A minibinder against a Micrococcales glucokinase

The binder covers a stretch of glucokinase from Micrococcales that runs from a group of β-strands across to a neighboring helix and the surrounding loops. Much of this surface is nonpolar, with polar and charged groups scattered around it.

The target sequence is: MPASDQTTRDPGTATALGVDVGGTTIKVGRVRADGTLTDTRTVPTPRDPHHLADAIAAEVERSPAPTVGVVTPGITDEQSGIISFAANLGWRDVPMREILEQRLGRPVSLGHDVRAGALAESLWGAGSTDMLFVPLGTGIASALVLDGAVRGTGWAGEIGQVLVPDPDEQLPPSGPTRPSRPVRRAFEQISSASAIADRYARRTGSTDVSGGSAHVLERAAGSEHHPADPIAVEVVRTAVETLADVLAQAAGLLGPVPIVLGGGLAHAGEDLLGPLQAGLEERLPAELRPSVRGQRSAPGPVASAPAGSRSTWGAADDPYCHTEPRRGRHLRGAAPEPR

The starting design, a helical minibinder of 94 residues, is: DDDDDDDDDDDEEKDKQLFHVLAILLYAVNSAPEEVKKLFFESLKQVLASAAKKRLKKTKSKKRKKKLKKLLKAIKEGADFAKIFRLAKEAFFG

The predicted pose of the binder on its target:
Amino acid sequence: MPASDQTTRDPGTATALGVDVGGTTIKVGRVRADGTLTDTRTVPTPRDPHHLADAIAAEVERSPAPTVGVVTPGITDEQSGIISFAANLGWRDVPMREILEQRLGRPVSLGHDVRAGALAESLWGAGSTDMLFVPLGTGIASALVLDGAVRGTGWAGEIGQVLVPDPDEQLPPSGPTRPSRPVRRAFEQISSASAIADRYARRTGSTDVSGGSAHVLERAAGSEHHPADPIAVEVVRTAVETLADVLAQAAGLLGPVPIVLGGGLAHAGEDLLGPLQAGLEERLPAELRPSVRGQRSAPGPVASAPAGSRSTWGAADDPYCHTEPRRGRHLRGAAPEPR
Amino acid sequence: DDDDDDDDDDDEEKDKQLFHVLAILLYAVNSAPEEVKKLFFESLKQVLASAAKKRLKKTKSKKRKKKLKKLLKAIKEGADFAKIFRLAKEAFFG
């Protein structure tokens, strides 16, 4: 008998429940012993952690499952179970695992969405047992896999928050002992998909930002219909150079661990990978040069799908990320300071 | 071009969803007690074999069928998880 008939009518024998909490929506799916994923649901994310726990408890109570795994955005310390910061959700120092365990009356496994995405990419995507996963979307984050195990917790991997020289802006001199120097901004404000689109729009006064970073890359390359746009060329060049600077430092610290780029910008293919590889070759001796490739697994659990997208579990089609509000940057641990 | 079957595209999307949830669970269970880890890992072989058998019945891709049969054989022969994961990667996403 085909197992599909029985599994569609019998929700009670789930092996595990997976919960992917995004800034906008929660994705829930139930793995059964027969190799099926059932009861997939996408519901709005409650902002209050206790209401989130109620929503998750409702899913557990619909059908018992011996294992419940939850991944969240924000600065997640998997050991303590505390989410120290998630600006998009208004979370600060939330004892999320404790809240979930009290509501469910059972142990709950809690993880960070980017680190879980790195494991997926290592196991079934472009990565291997050693890799640095770098999603490039509305923001920039990273996760390290060594010997098949995800490394680090909490703030580890928040390279998008590192302050880098802004190629677009200088502070003027002030006072006789303060010379002009570059403004410093979070790395993700220079090199993310959203940053590329935003920087181009600001520099051109353009109102056409609907194509995101893909539009800027197309303008930089030129076509049979228009010449390369020198502003787009400069925005893309400086974004790639800054990315190469940061990744070269990572290679110096970690050794030449293979790099896998994820997120919407990674879909640019050789328009991104070629210049980036060249930039790394300029910055690193041969022995330290990592391989760089694009993500192959399902779109990661790094962020919820844009509004209007028909969501499949773990997949969000996004042509180089929109110029949406910068919730992802705030979620990825921007300090609560004025921007 | 070898993946020109529309049925394979729909099945591949379902496989991506399943394997995404499996990655969430595998990552989250890493901090669990050893007895919970053992239970999950023993179940994982069954889940992979069942998913592979279902995909094998539905796929029209000759390359995919060969990879799925290789995975099923390795699971039956008791291969270690490193080999099983590599073969699953090739069978479902190669």

Nothing here is measured: every structure and outcome is a computed prediction. Each design edits the parent sequence, meaning the best one so far.

We begin with A28S+K89L+F93M. The binder's loop residue Ala28 rests against the target's Ser109, while its Lys89 and Phe93, in helix 4, lie on the target's Trp124 and hydrogen-bond to nearby backbone. Once these edits are made, the predicted interaction is severely undermined. The binder can no longer be placed reliably, so no contacts explain the loss.

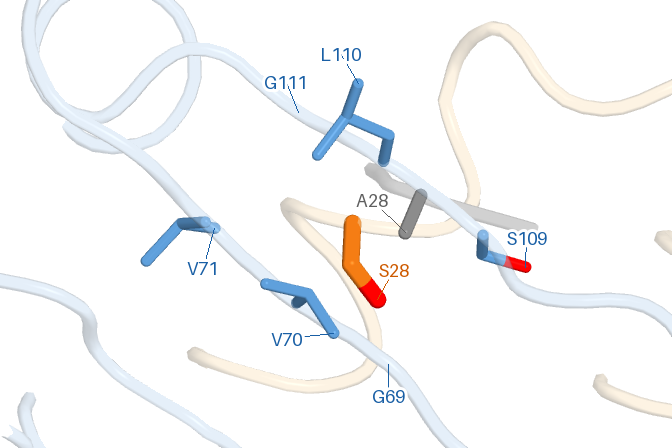
A28S near the target's Ser109 and Gly111, with the old side chain gray, the new one orange and target residues blue. Here and below, any dashes link polar atoms that lie close in one sampled model; a bond that most other predictions lack is treated as absent in the text.

In A28G+F85N, the binder's Ala28 changes along with Phe85, which contacts the target's Leu123 and Trp124. In this variant, the predicted hold is much stronger, and it becomes the parent sequence. The binder's Gly28 and Ile24 gain backbone hydrogen bonds to the target's Ser109, and Asn85 keeps its predecessor's contacts while hydrogen-bonding to Trp124. Glycine may let the backbone settle closer, though either edit could be responsible.

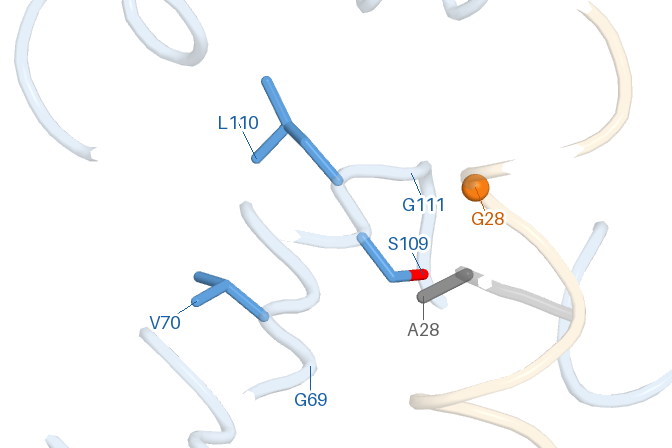
A28G beside the target's Ser109, Leu110 and Gly111.

L25F+S50G changes Leu25, which sits on the target's Ala16, Thr67 and Val68, and Ser50, which hydrogen-bonds to the target's Ala33 backbone. At a quick pass, the prediction seems binding-neutral, so the parent sequence stays. Phe25 loses Val68 and a backbone bond to the target's Ser109, and Gly50 makes little contact. New contacts from the binder's Val21 may compensate.

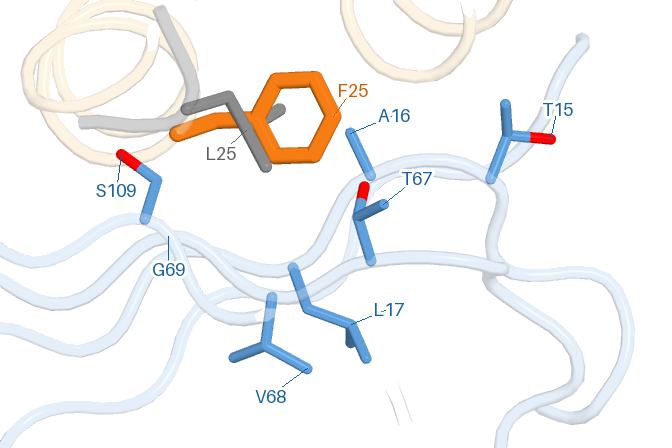
L25F among the target's Ala16, Thr67 and Val68.

E13T+L18A alters helix 1, where Glu13 has no steady partner and Leu18 meets the target's Val31. If the binder undergoes these edits, its complex is expected to form far less readily. Ala18 still reaches Val31, but the binder's Val21 loses the target's Leu37. Alanine probably covers this nonpolar patch too thinly.

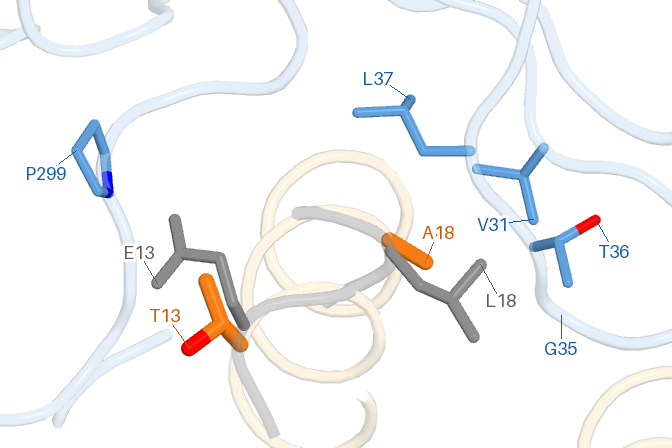
L18A and E13T, with the target's Val31, Leu37 and Pro299.

A23V+L25V+L26I edits helix 1 residues that touch the target's Ala120, Ala16 and Trp124, respectively. The computed classification is affinity-reducing. Val23 gains contacts, but Val25 loses the target's Thr67 and Val68, and Ile26 leaves Trp124. All the new side chains are β-branched, which may suit this helix poorly.

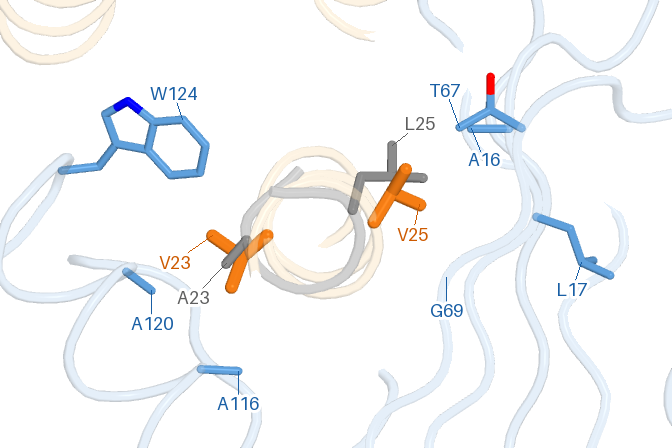
L25V and A23V, with the target's Ala16, Thr67, Ala120 and Trp124.

In V29T+A51F+F93W, the outgoing Val29 touches the target's Ser109, Ala51 grazes its Asp34 and Gly35, and Phe93 lies on its Trp124. Once the edits are made, the modelled interaction is greatly undermined. The binder shifts, Thr29 hardly reaches Ser109, and Phe51 finds little to touch. Trp93 adds contact with the target's Arg296, but the extra bulk may disturb the fit.

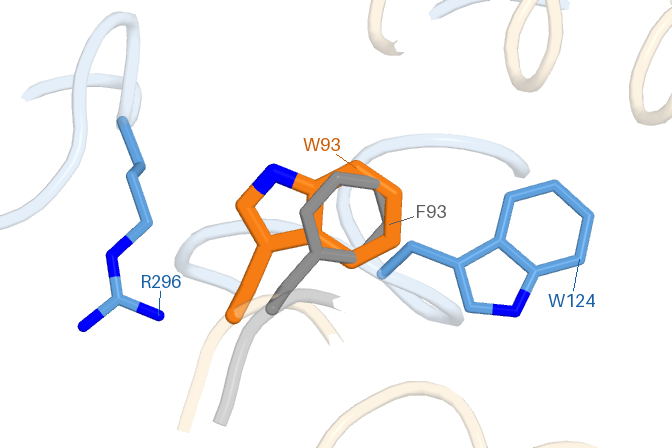
F93W beside the target's Trp124 and Arg296.

F19L+S31Y+F40N replaces Phe19 on the target's Trp124, Ser31 bonded to its Glu78 backbone, and Phe40 on its Thr67, Val108 and Ser109. This variant's predicted hold is far weaker. No dependable binding arrangement emerges, although removing both interface phenylalanines is a plausible cause.

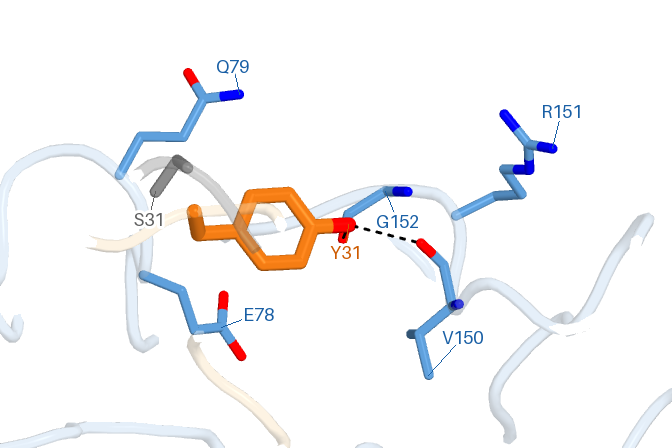
S31Y near the target's Glu78 and Gln79.

K16R+N85Q+F93R changes Lys16, which skims the target's Arg296, and Asn85 and Phe93, both on its Trp124. On a quick pass, the edits seem to hurt predicted binding badly. Arg16 contacts the target's Ser297, while the longer Gln85 loses Trp124 and its hydrogen bond. Arg93 bonds to the Trp124 backbone but puts positive charge near Arg296, which probably repels it.

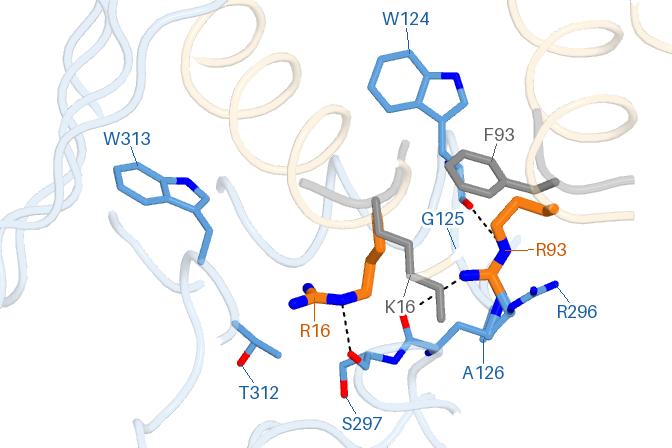
F93R and K16R, with the target's Trp124, Arg296 and Ser297.

E13D+L18V+F93W revisits the unpartnered Glu13, Leu18 on the target's Val31, and Phe93 on its Trp124. With these edits, the complex is expected to form much less readily. Val18 and Trp93 keep those partners, and Val18 adds the target's Leu37, but the binder's Val21 loses Leu37 and its Lys54 loses a salt bridge to the target's Asp34. The contacts do not single out a cause.

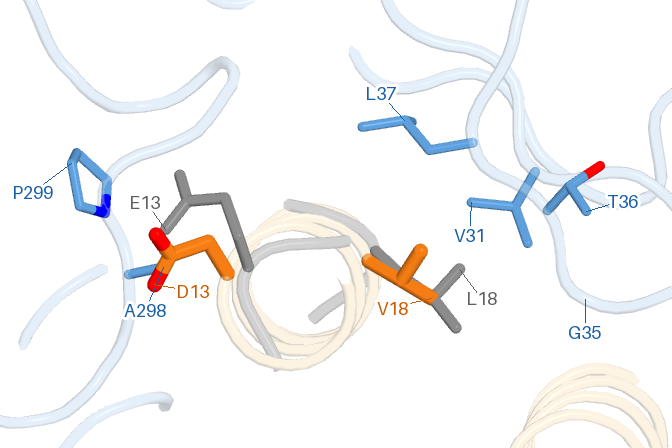
L18V and E13D, with the target's Val31, Leu37 and Pro299.

Next is Y27V+S31N+Q46A. Tyr27 hydrogen-bonds to the target's Glu78 and Arg115 amid broad contacts, Ser31 bonds to the Glu78 backbone, and Gln46 has no steady partner. The computed classification is strongly affinity-enhancing, and this becomes the parent sequence. Val27 keeps only Arg115 and the target's Ala116, which the binder's Ala23 now reaches too, while Asn31 and Ala46 merely brush the surface. The mostly reduced contacts do not explain the gain, though a smaller residue 27 may seat the helix better.

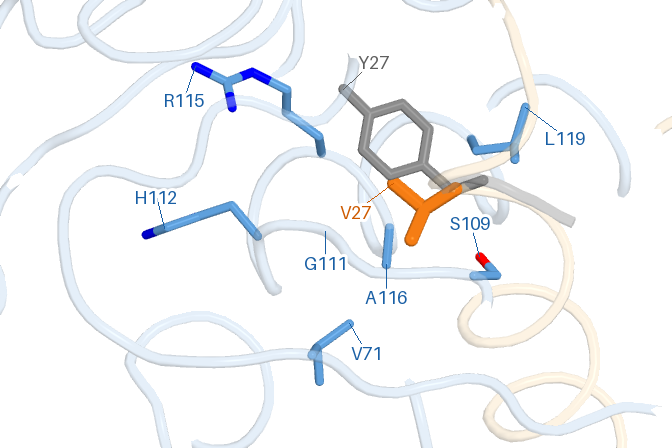
Y27V beside the target's Arg115, Ala116 and Leu119.

Q17L+A46L+S50I changes residues that only graze the target, near its Leu37, Thr15 and Ala33, respectively. Once the edits are made, the predicted interaction is preserved as in the parent sequence, which stays. Each new side chain meets that neighbor more fully, suggesting that added nonpolar contact here is worth little.

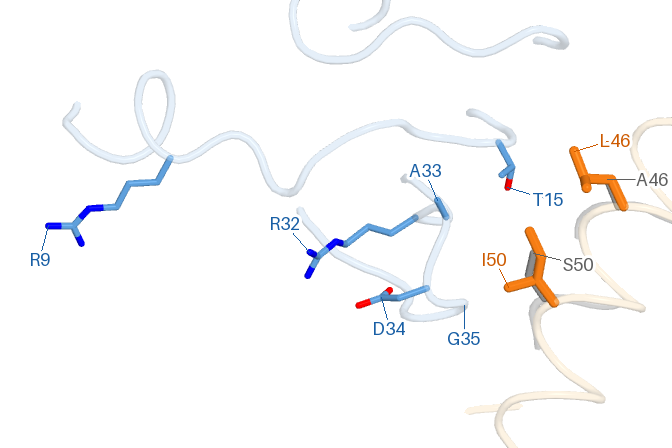
S50I and A46L, with the target's Thr15, Ala33 and Asp34.

A23V+K89P replaces Ala23, against the target's Ala116 and Ala120, and Lys89, on its Trp124 and bonded to its Gly125 backbone. In this variant, the modelled hold is much weaker. The binder shifts, Val23 loses Ala120, and Pro89 gives up both lysine contacts for the target's Gly127 and Ser128. Proline may distort helix 4, and valine may crowd a site that suits alanine.

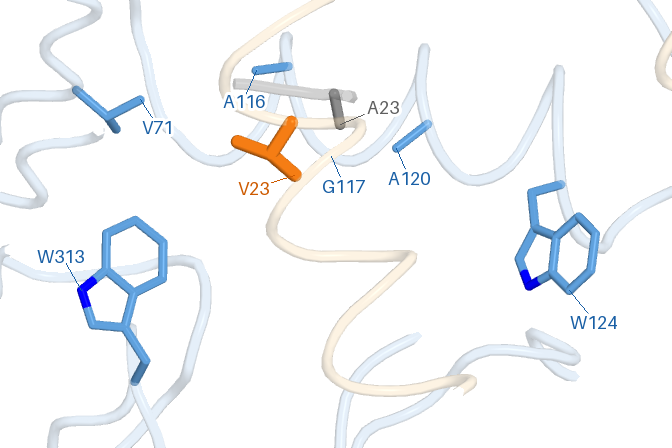
A23V near the target's Ala116, Ala120 and Trp124.

E13G+S50T alters the unpartnered Glu13 and Ser50, which skims the target's Ala33 and Gly35. At a quick pass, the pair seems neutral for predicted binding and is not kept. Gly13 has no steady contact, and Thr50 rests on the target's Asp34 and Gly35. Both positions appear tolerant, which points to position 18 or 93 in the earlier losses involving Glu13.

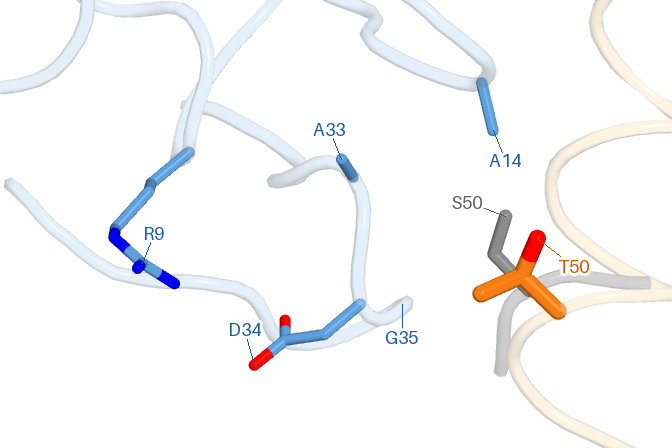
S50T beside the target's Ala33, Asp34 and Gly35.

Q17I+K89L changes Gln17, just within reach of the target's Leu37, and Lys89, which touches its Trp124 and Gly125. If the binder undergoes these edits, the complex is expected to form less readily. Ile17 meets Leu37, and Leu89 keeps Trp124 but cannot hydrogen-bond to Gly125. Since a similar leucine was tolerated at 17, losing the lysine is the likelier cause.

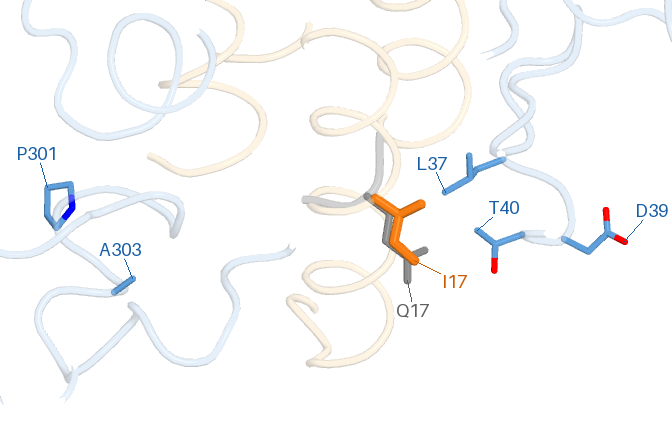
Q17I near the target's Leu37, Pro301 and Ala303.

V47A+F81Y edits Val47, on the target's Thr15 and Val31, and Phe81, on its Leu123. The predicted classification is affinity-neutral, leaving the parent sequence in place. Ala47 retains Val31 and Tyr81 retains Leu123, which may be all these positions need.

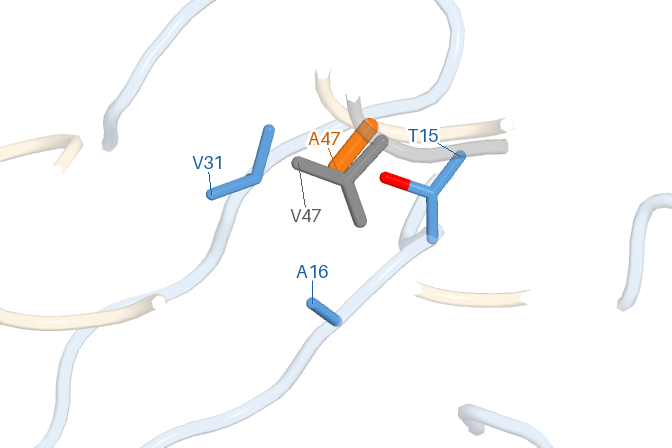
V47A beside the target's Thr15, Ala16 and Val31.

L18E+K89S replaces Leu18 on the target's Val31 and Lys89 at its Trp124 and Gly125. Once the edits are made, the computed interaction is heavily undermined. The binder shifts, Glu18 trades Val31 for the target's Leu37, and Ser89 loses both lysine contacts. Charge probably suits the nonpolar patch poorly, and serine seems too short to replace lysine.

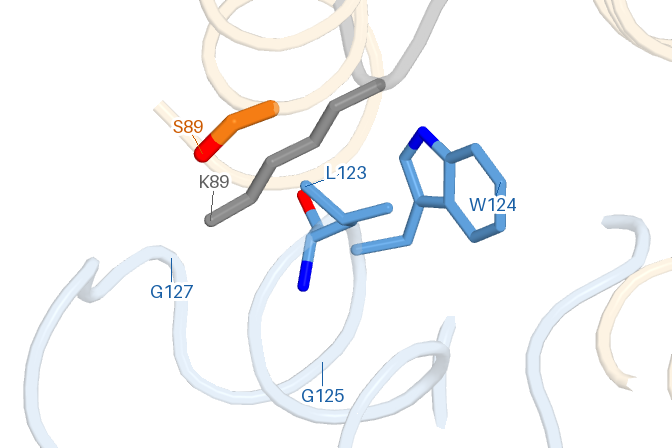
K89S near the target's Trp124, Gly125 and Gly127.

F19W+A88M changes Phe19, which lies against the target's Trp124, and Ala88, which grazes it. In this variant, the predicted hold is far weaker. Trp19 keeps that contact and Met88 only brushes the target's Leu123, but the binder shifts, taking its Leu22 and Leu26 off Trp124. The larger residues probably crowd the space around that ring.

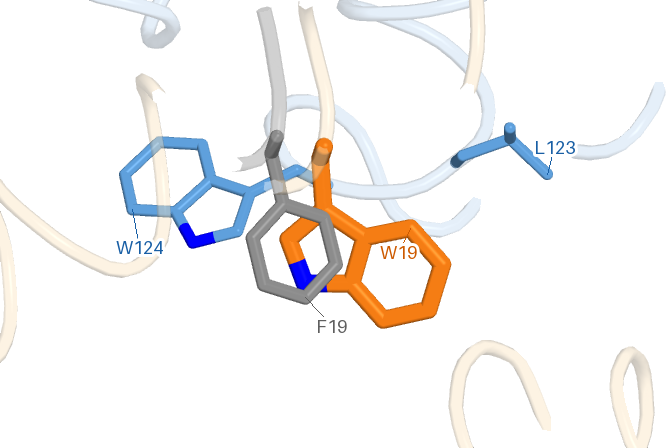
F19W beside the target's Leu123 and Trp124.

The best design overall carries Y27V+A28G+S31N+Q46A+F85N. It is predicted to bind far better than the start, with a confidently modelled interface.

Its sequence is: DDDDDDDDDDDEEKDKQLFHVLAILLVGVNNAPEEVKKLFFESLKAVLASAAKKRLKKTKSKKRKKKLKKLLKAIKEGADFAKINRLAKEAFFG

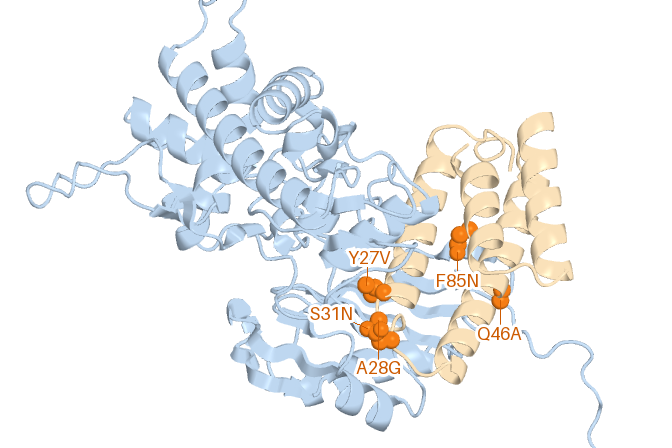
The final complex, with the target pale blue, the binder pale orange and side chains that differ from the start as orange spheres.

The predictions favor a close fit around the target's Trp124, using the binder's nonpolar Phe19, Leu22, Leu26 and Phe93, a short polar Asn85, and a long Lys89 that reaches the Gly125 backbone. They favor small residues, Ala23 and Val27, against the target's helix at Ala116, and backbone hydrogen bonds from the binder's Ile24, Leu25 and Gly28 to the target's Ser109. Over the target's strands, the binder's Leu18 and Phe40 supply nonpolar cover, while its positions 13, 17, 46 and 50 appear tolerant.

The predictions disfavor larger rings near the target's Trp124, positive charge at binder position 93, valine at 23, a smaller or charged residue at 18, and loss of Lys89. Because every design combines edits, these preferences for individual positions remain inferences.